Designing a nanobody against a bacterial carrier domain-containing protein

Target, a carrier domain-containing protein from bacteria: MRKLTIEHLNQIIHECMGEPNIVTEDGLDNTFPELGCDSLAILQVEARLTQDFGVPIQELMFQKMTPRLALAYVNDNAANNDYIHMGV

Starting nanobody, numbered sequentially along the chain: QVQLVESGGGLVQAGDSLRVSCAGSGFTFRFYAMGWFRQAPGKEREFVASIIARSYINYADSVRGRFTISRDNAESMMYLQMNSLKPEDTAVYYCAAGEILGGDYPDPSNYEYWGQGTQVTVSS

Predicted structure:
């Protein structure tokens, strides 16, 4: 069973915008824009999470999310694995 | 059509436990924040609990430690286990659903869909 971790999330963000360790324990309740993610980075992180975990996270949704919410949502829905349909 | 249907309300004595349920249909249940609200006669509807994911849950201070919210995304069900019930818990309990982006889950304006409610009466 694949789980999204803070470390994995930071790796994705680093690959998308070049900034390491954006998400910290102290910042789990700040939104991604508050942590410094711009709109392009947010789209790229969303696309990677959708690809890797099969969970649809719309860009508008992710802009209002915190890392704590994203971790909980992705891991809850990845365990279900019902979202992905062939050919979509 | 989106539908939320509450069940499990009833009359109980103070100190008893009761579980109310909410069945969702017409939408992809796992993509929605789910919440319980309650309204006593002559009072404003008040927040009870919300659940976005199994590990992302909020409670009103008045119910924390006594009430437990849960959800079963496979069955499109949400539950509220109410322990140590008090007469003050007497109300119509409403199930609500809103998009996960709301951010302020105690705020009823962030919930788009509402059930018809189930009555819970706690006698002293």
């Amino acid at each position: 069973m694949r789980k999204l971790t803070i470390e994995h999330l930071n790796q994705i963000i680093h690959e998308c915008m070049g900034e390491p360790n954006i998400v910290t324990e102290d910042g789990l309740d700040n939104t991604f824009p508050e942590l410094g993610c711009d709109s392009l980075a947010i789209l790229q992180v969303e696309a990677r999470l959708t690809q890797d975990f099969g969970v649809p996270i719309q860009e508008l949704m992710f802009q209002k999310m915190t890392p704590r919410l994203a971790l909980a949502y992705v891991n809850d829905n990845a365990a279900n694995n019902d979202y992905i349909h062939m050919g979509v | 059509q989106v539908q939320l249907v509450e069940s499990g309300g009833g009359l109980v004595q103070a100190g008893d436990s009761l579980r109310v349920s909410c069945a969702g249909s017409g939408f992809t249940f796992r993509f929605y924040a789910m919440g319980w609200f309650r309204q006593a006669p002559g009072k404003e509807r008040e927040f009870v609990a919300s659940i976005i994911a199994r590990s992302y849950i909020n409670y009103a201070d008045s119910v924390r430690g006594r009430f437990t919210i849960s959800r079963d995304n496979a069955e499109s069900m949400m539950y509220l286990q109410m322990n140590s019930l008090k007469p003050e818990d007497t109300a119509v309990y409403y199930c609500a659903a809103g998009e996960i982006l709301g951010g302020d889950y105690p705020d009823p304006s962030n919930y788009e869909y509402w059930g018809q409610g189930t009555q819970v009466t706690v006698s002293s």

All structures and binding outcomes described here were computed, and none was measured in the lab.

1. The first mutant, F31G+I100V, removed an aromatic ring from CDR1 and shortened a CDR3 side chain. Neither old residue had known contacts, because the starting design could not be placed reliably on the target. The mutant ranked lower, and the start remained the working design. Its placement was just as uncertain, so contacts could not explain the loss.

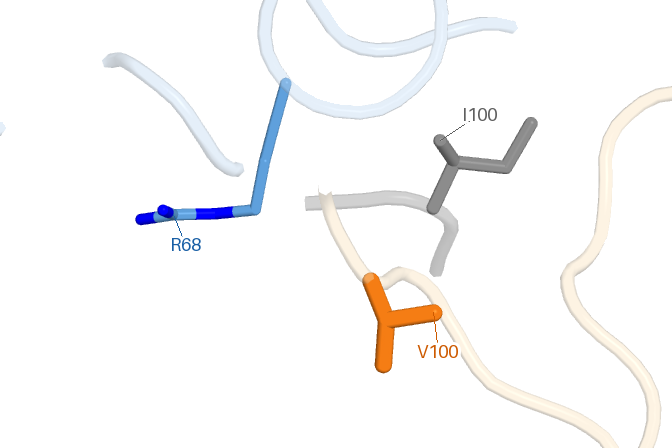
I100V near target R68, with the old binder laid onto the new pose, the old side chain in gray, the new one in orange and target residues in blue. The close-ups each come from a single predicted structure, whose polar contacts are dashed; the text follows the consensus of the predictions, so the two can differ.

2. L101P+G103V changed two CDR3 residues, again with no established contacts. The result was a large predicted gain, and this became the working design. The nanobody now had a defined position: V103 rested against target T31 and made a backbone-to-backbone hydrogen bond with target K64, which P101 grazed. Adding proline and replacing glycine both restrict a backbone, so the pair may have held the loop in a shape that suited the target.

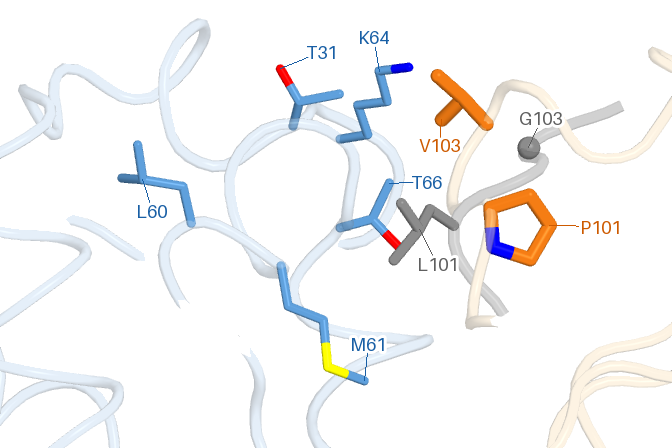
L101P and G103V with target T31, L60, M61, K64 and T66.

3. Y56L+P101A replaced a CDR2 tyrosine that lay against target L69, along with the proline grazing target K64. It ranked below the working design. L56 reached target L69 and A72, and A101 leaned on K64, but the nanobody moved. Binder F31 lost target N77, I100 lost target M61, and V103 lost target T31. A more flexible CDR3 could have allowed that drift, though the missing tyrosine may also have mattered.

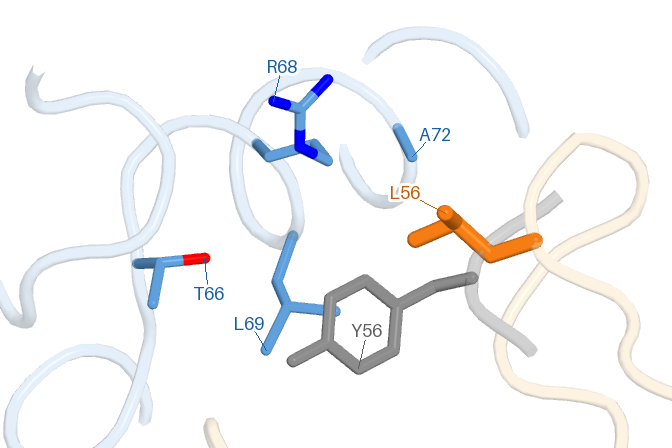
Y56L with target T66, R68, L69 and A72.

4. R54I+Y56Q altered CDR2, where R54 formed a salt bridge with target D76 and Y56 covered target L69. A large predicted loss followed, with no dependable binding position. Isoleucine cannot pair with an aspartate, and glutamine is a polar partner for a leucine, so both substitutions probably suited this helical face poorly.

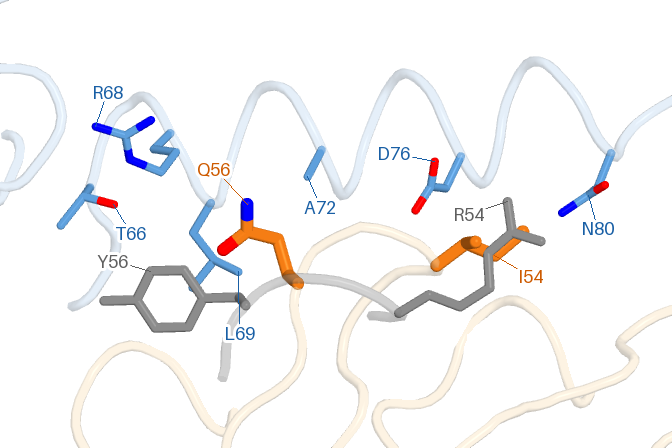
R54I and Y56Q with target R68, L69, A72, D76 and N80.

5. In R30G+P101R, the outgoing residues made only light contact: CDR1's R30 with target N77 and N80, and P101 with target K64. The mutant ranked far lower. G30 skimmed target Y73 and N77, and R101 stayed near K64, but the nanobody shifted. V103 lost target T31 and its backbone bond to K64, while binder D104 lost a salt bridge to that same lysine. Swapping a rigid proline for a positive charge beside K64 plausibly unsettled the loop.

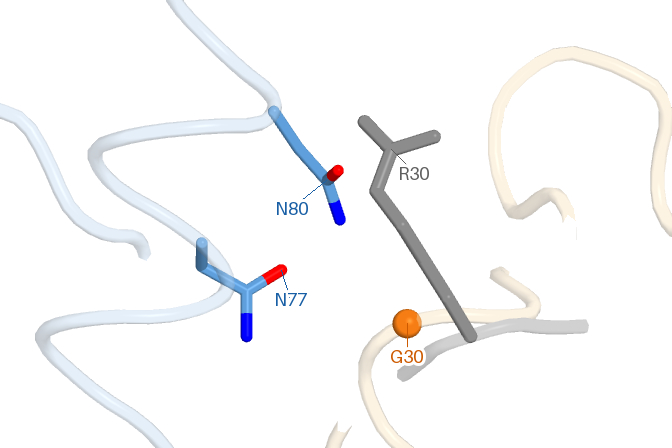
R30G with target N77 and N80.

6. Y56I+G102S changed the tyrosine on target L69 and a CDR3 glycine that brushed target K64, M65 and L69. The prediction was a loss. I56 contacted target L69 and A72, S102 pressed against K64, and P101 settled onto target M61, M65 and Y73. However, I100 left Y73 and the D104 salt bridge disappeared. The added packing apparently did not make up for those losses or for the missing aromatic ring.

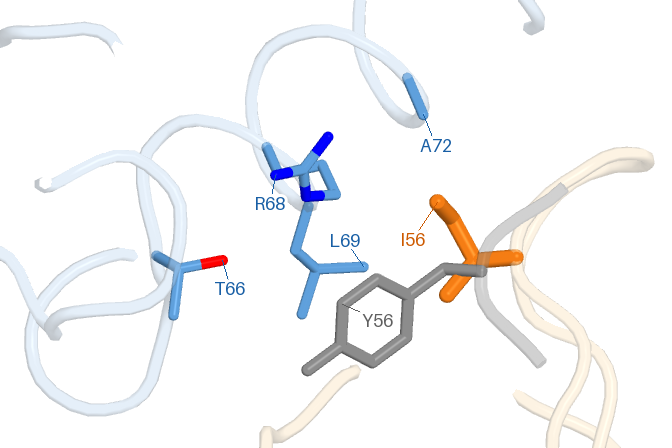
Y56I with target T66, R68, L69 and A72.

7. R54Y+V103T replaced the arginine paired with target D76 and the valine that met target T31 and hydrogen-bonded to target K64. This mutant fell far down the ranking and could not be positioned with confidence. Threonine keeps valine's shape but is more polar, while tyrosine gives up arginine's charge. The missing salt bridge was a likely cause, although the two effects could not be separated.

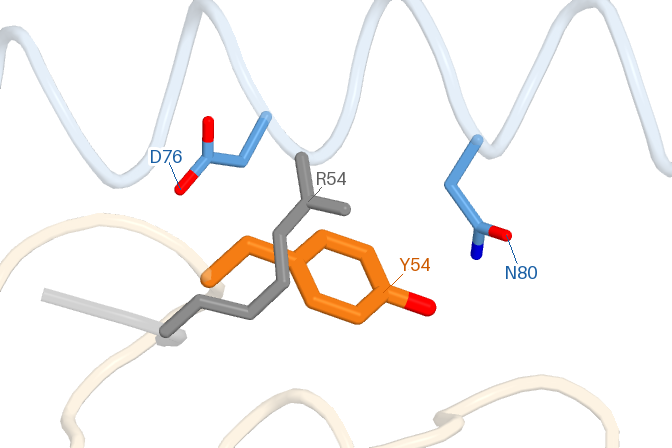
R54Y with target D76 and N80.

8. F31L+I100L put leucine at two hydrophobic positions. F31 had rested on target P56 and N77, and I100 on target M61, M65 and Y73. The pair brought a predicted loss. L31 no longer reached N77 and L100 no longer reached Y73, despite new hydrogen bonds from binder R30 to target N77 and from binder N110 to target K64. Shape seemed to matter here as well as hydrophobicity.

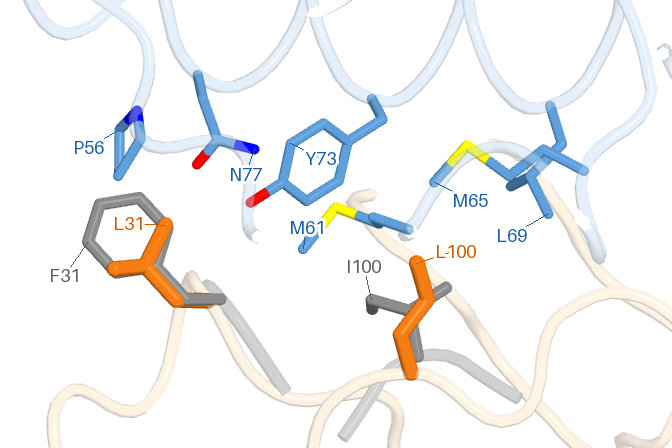
F31L and I100L with target P56, M61, M65, L69, Y73 and N77.

9. P101V+D104I changed the proline beside target K64 and the aspartate that formed a salt bridge with it. It ranked much lower, and no reliable complex emerged. The loop had given up both a backbone constraint and its negative partner for the lysine, and either could have been costly.

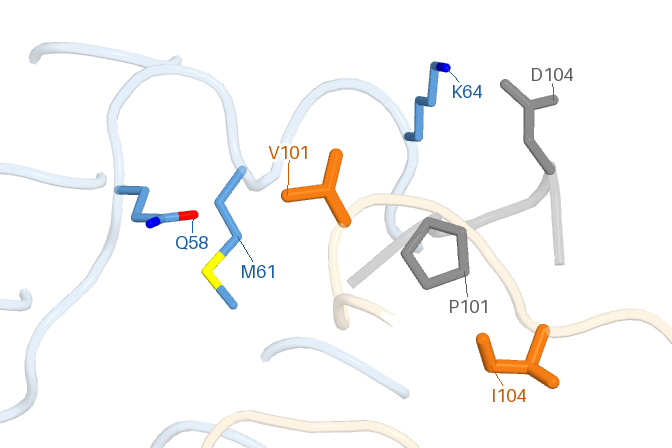
P101V and D104I with target Q58, M61 and K64.

10. Y56V+I100M substituted the tyrosine against target L69 and the isoleucine against target M61, M65 and Y73. The predicted loss was large, and the nanobody's position became uncertain. Valine offers much less surface than tyrosine, and methionine is more flexible than isoleucine, so the fit may have loosened at both sites.

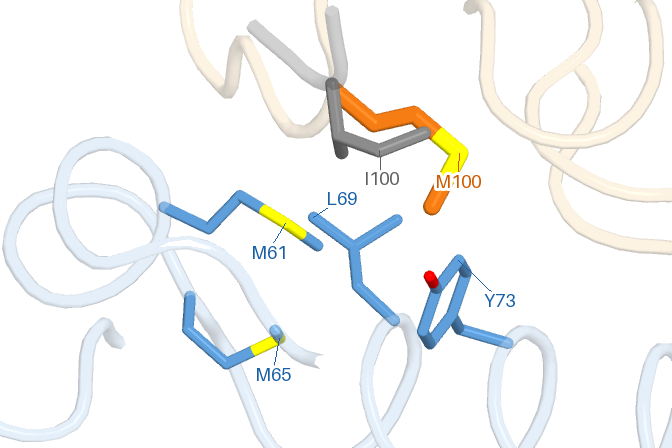
I100M with target M61, M65, L69 and Y73.

11. R54H+G102Y exchanged the arginine at target D76 and the glycine close to target K64, M65 and L69. It ranked well below the working design, with no trustworthy placement. Histidine is shorter than arginine and mostly uncharged at neutral pH, making it a poor stand-in for the salt bridge. A tyrosine may also have been too bulky for the space at 102.

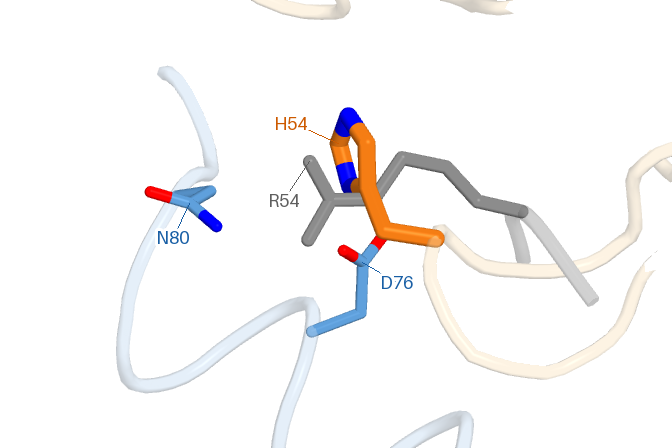
R54H with target D76 and N80.

12. S55T+G102S enlarged two small residues: CDR2's S55, which grazed target A72, and G102, near target K64, M65 and L69. This was a predicted gain, and both substitutions entered the working design. T55 lightly touched target A72 and D76, and S102 did the same with K64 and L69. P101 now nestled against target M61 and M65, while I100 traded target Y73 for Q58 and V103 left target T31. Similar proline packing had appeared in mutant 6, suggesting that the shared serine reseated CDR3. This time Y56 and the D104 salt bridge were retained, though T55 may have contributed too.

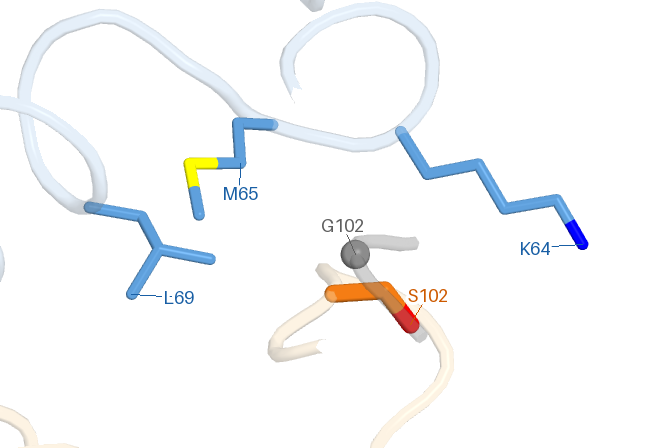
G102S with target K64, M65 and L69.

13. R54Y+P101K came next. R54 held target D76 through packing, a salt bridge and a backbone hydrogen bond, and P101 sat against target M61, M65 and Y73. The outcome was a large predicted loss. Y54 kept the packing and backbone bond but not the salt bridge, and K101 lay against target K64. As the nanobody moved, I100 swapped target Q58 for M65 and Y73, F31 lost target N77, and V103 lost its backbone bond to K64. Staying in contact with D76 was apparently not enough once both the charge pair and the proline were gone.

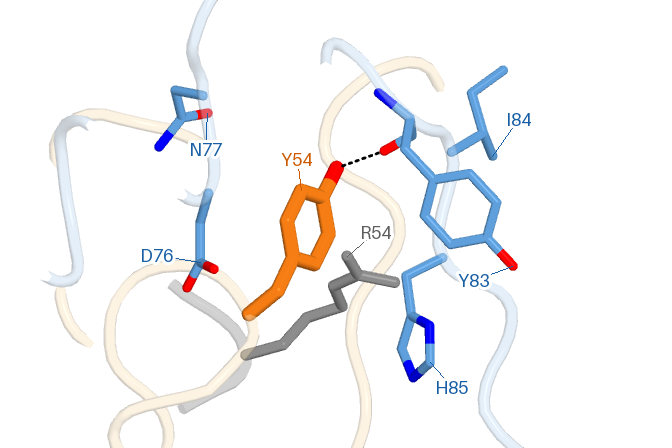
R54Y with target D76, N77, Y83, I84 and H85.

14. F31Y+S102D added a hydroxyl to the ring on target P56 and N77, and a negative charge where serine had brushed target K64 and L69. The mutant ranked far lower. Y31 kept the phenylalanine's contacts and D102 lay against K64, but binder D104 lost its salt bridge. A second aspartate so close by may have disturbed the existing pairing with the lysine.

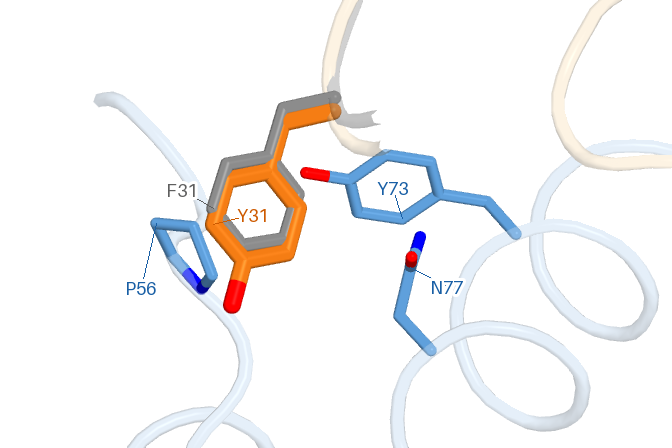
F31Y with target P56, Y73 and N77.

15. T28P+F31Y changed two CDR1 residues: T28, which had no consistent target contact, and F31, on target P56 and N77. It ranked higher and became the working design. Y31 kept those neighbors and added target Y73, while P28 also made no lasting contact. Proline may have steadied CDR1 and helped position the ring. The result also pointed to S102D as the likelier problem in mutant 14.

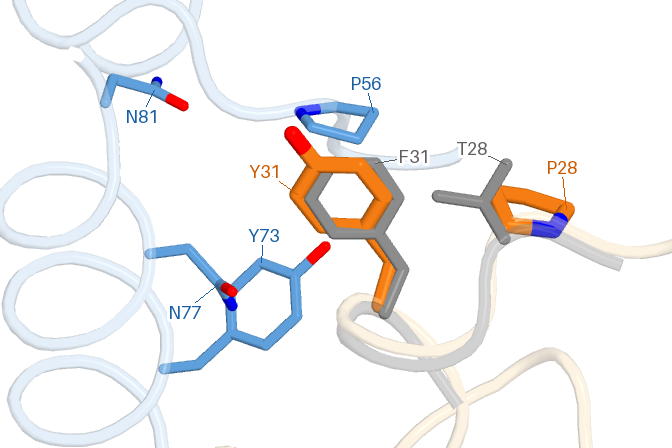
T28P and F31Y with target P56, Y73, N77 and N81.

16. Y31L+E99H replaced the tyrosine against target P56, Y73 and N77, and a CDR3 glutamate hydrogen-bonded to target Q58. A large predicted loss left the working design unchanged. L31 lost Y73, H99 only skimmed target Q58 and M61, and V103's packing against target K64 disappeared. As in mutant 8, leucine seemed to cover less of this patch than a ring, and the lost hydrogen bond probably added to the cost.

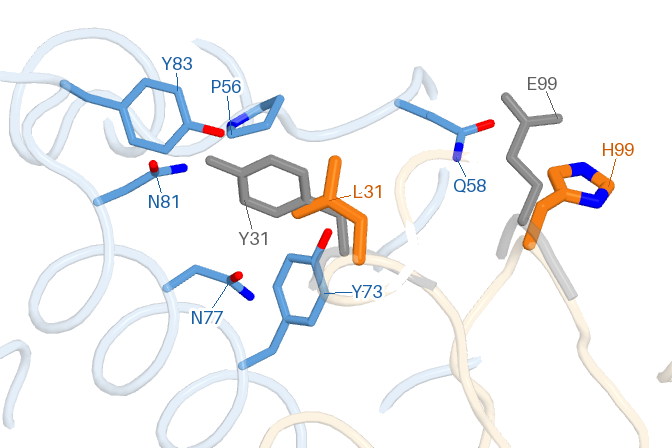
Y31L and E99H with target P56, Q58, Y73, N77, N81 and Y83.

The best design overall was mutant 15, carrying T28P+F31Y+S55T+L101P+G102S+G103V. It ranked far above the start and had a confidently predicted interface.

Final nanobody: QVQLVESGGGLVQAGDSLRVSCAGSGFPFRYYAMGWFRQAPGKEREFVASIIARTYINYADSVRGRFTISRDNAESMMYLQMNSLKPEDTAVYYCAAGEIPSVDYPDPSNYEYWGQGTQVTVSS

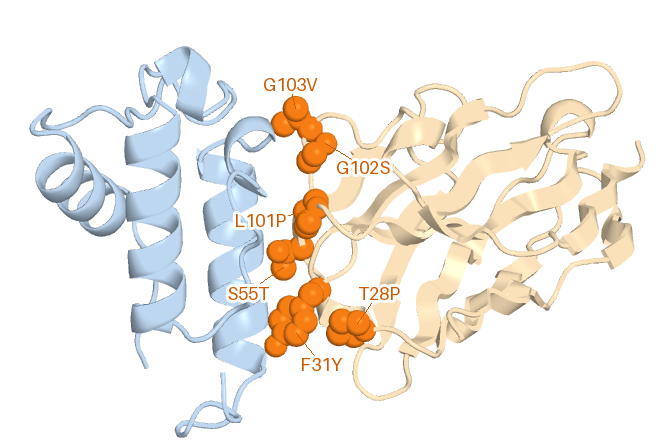
The whole final complex, with the target in pale blue, the binder in pale orange and side chains that differ from the start as orange spheres.

For this target, the predictions favored hydrophobic packing on a largely helical surface, flanked by complementary charges. Binder R54 paired with target D76 and binder D104 with target K64, while binder E99 hydrogen-bonded to target Q58. In CDR3, the preferred residues were a rigid P101 against target M61, M65 and Y73, a small neutral S102 beside K64, and V103, which contacted K64 and M65 and bonded to the lysine's backbone. Binder I100, against Q58, was not improved on by valine, leucine or methionine.

Aromatic rings were favored at binder position 31, over target P56, Y73 and N77, and at position 56, over target R68 and L69. Binder I52 and A53 completed the CDR2 contact at target L69 and D76, but were never varied.

The predictions argued against removing either salt bridge, replacing those rings with smaller side chains, giving up the proline at 101, or putting bulk or negative charge at 102. Because every mutant changed two residues at once, these preferences are inferences from recurring patterns rather than isolated effects.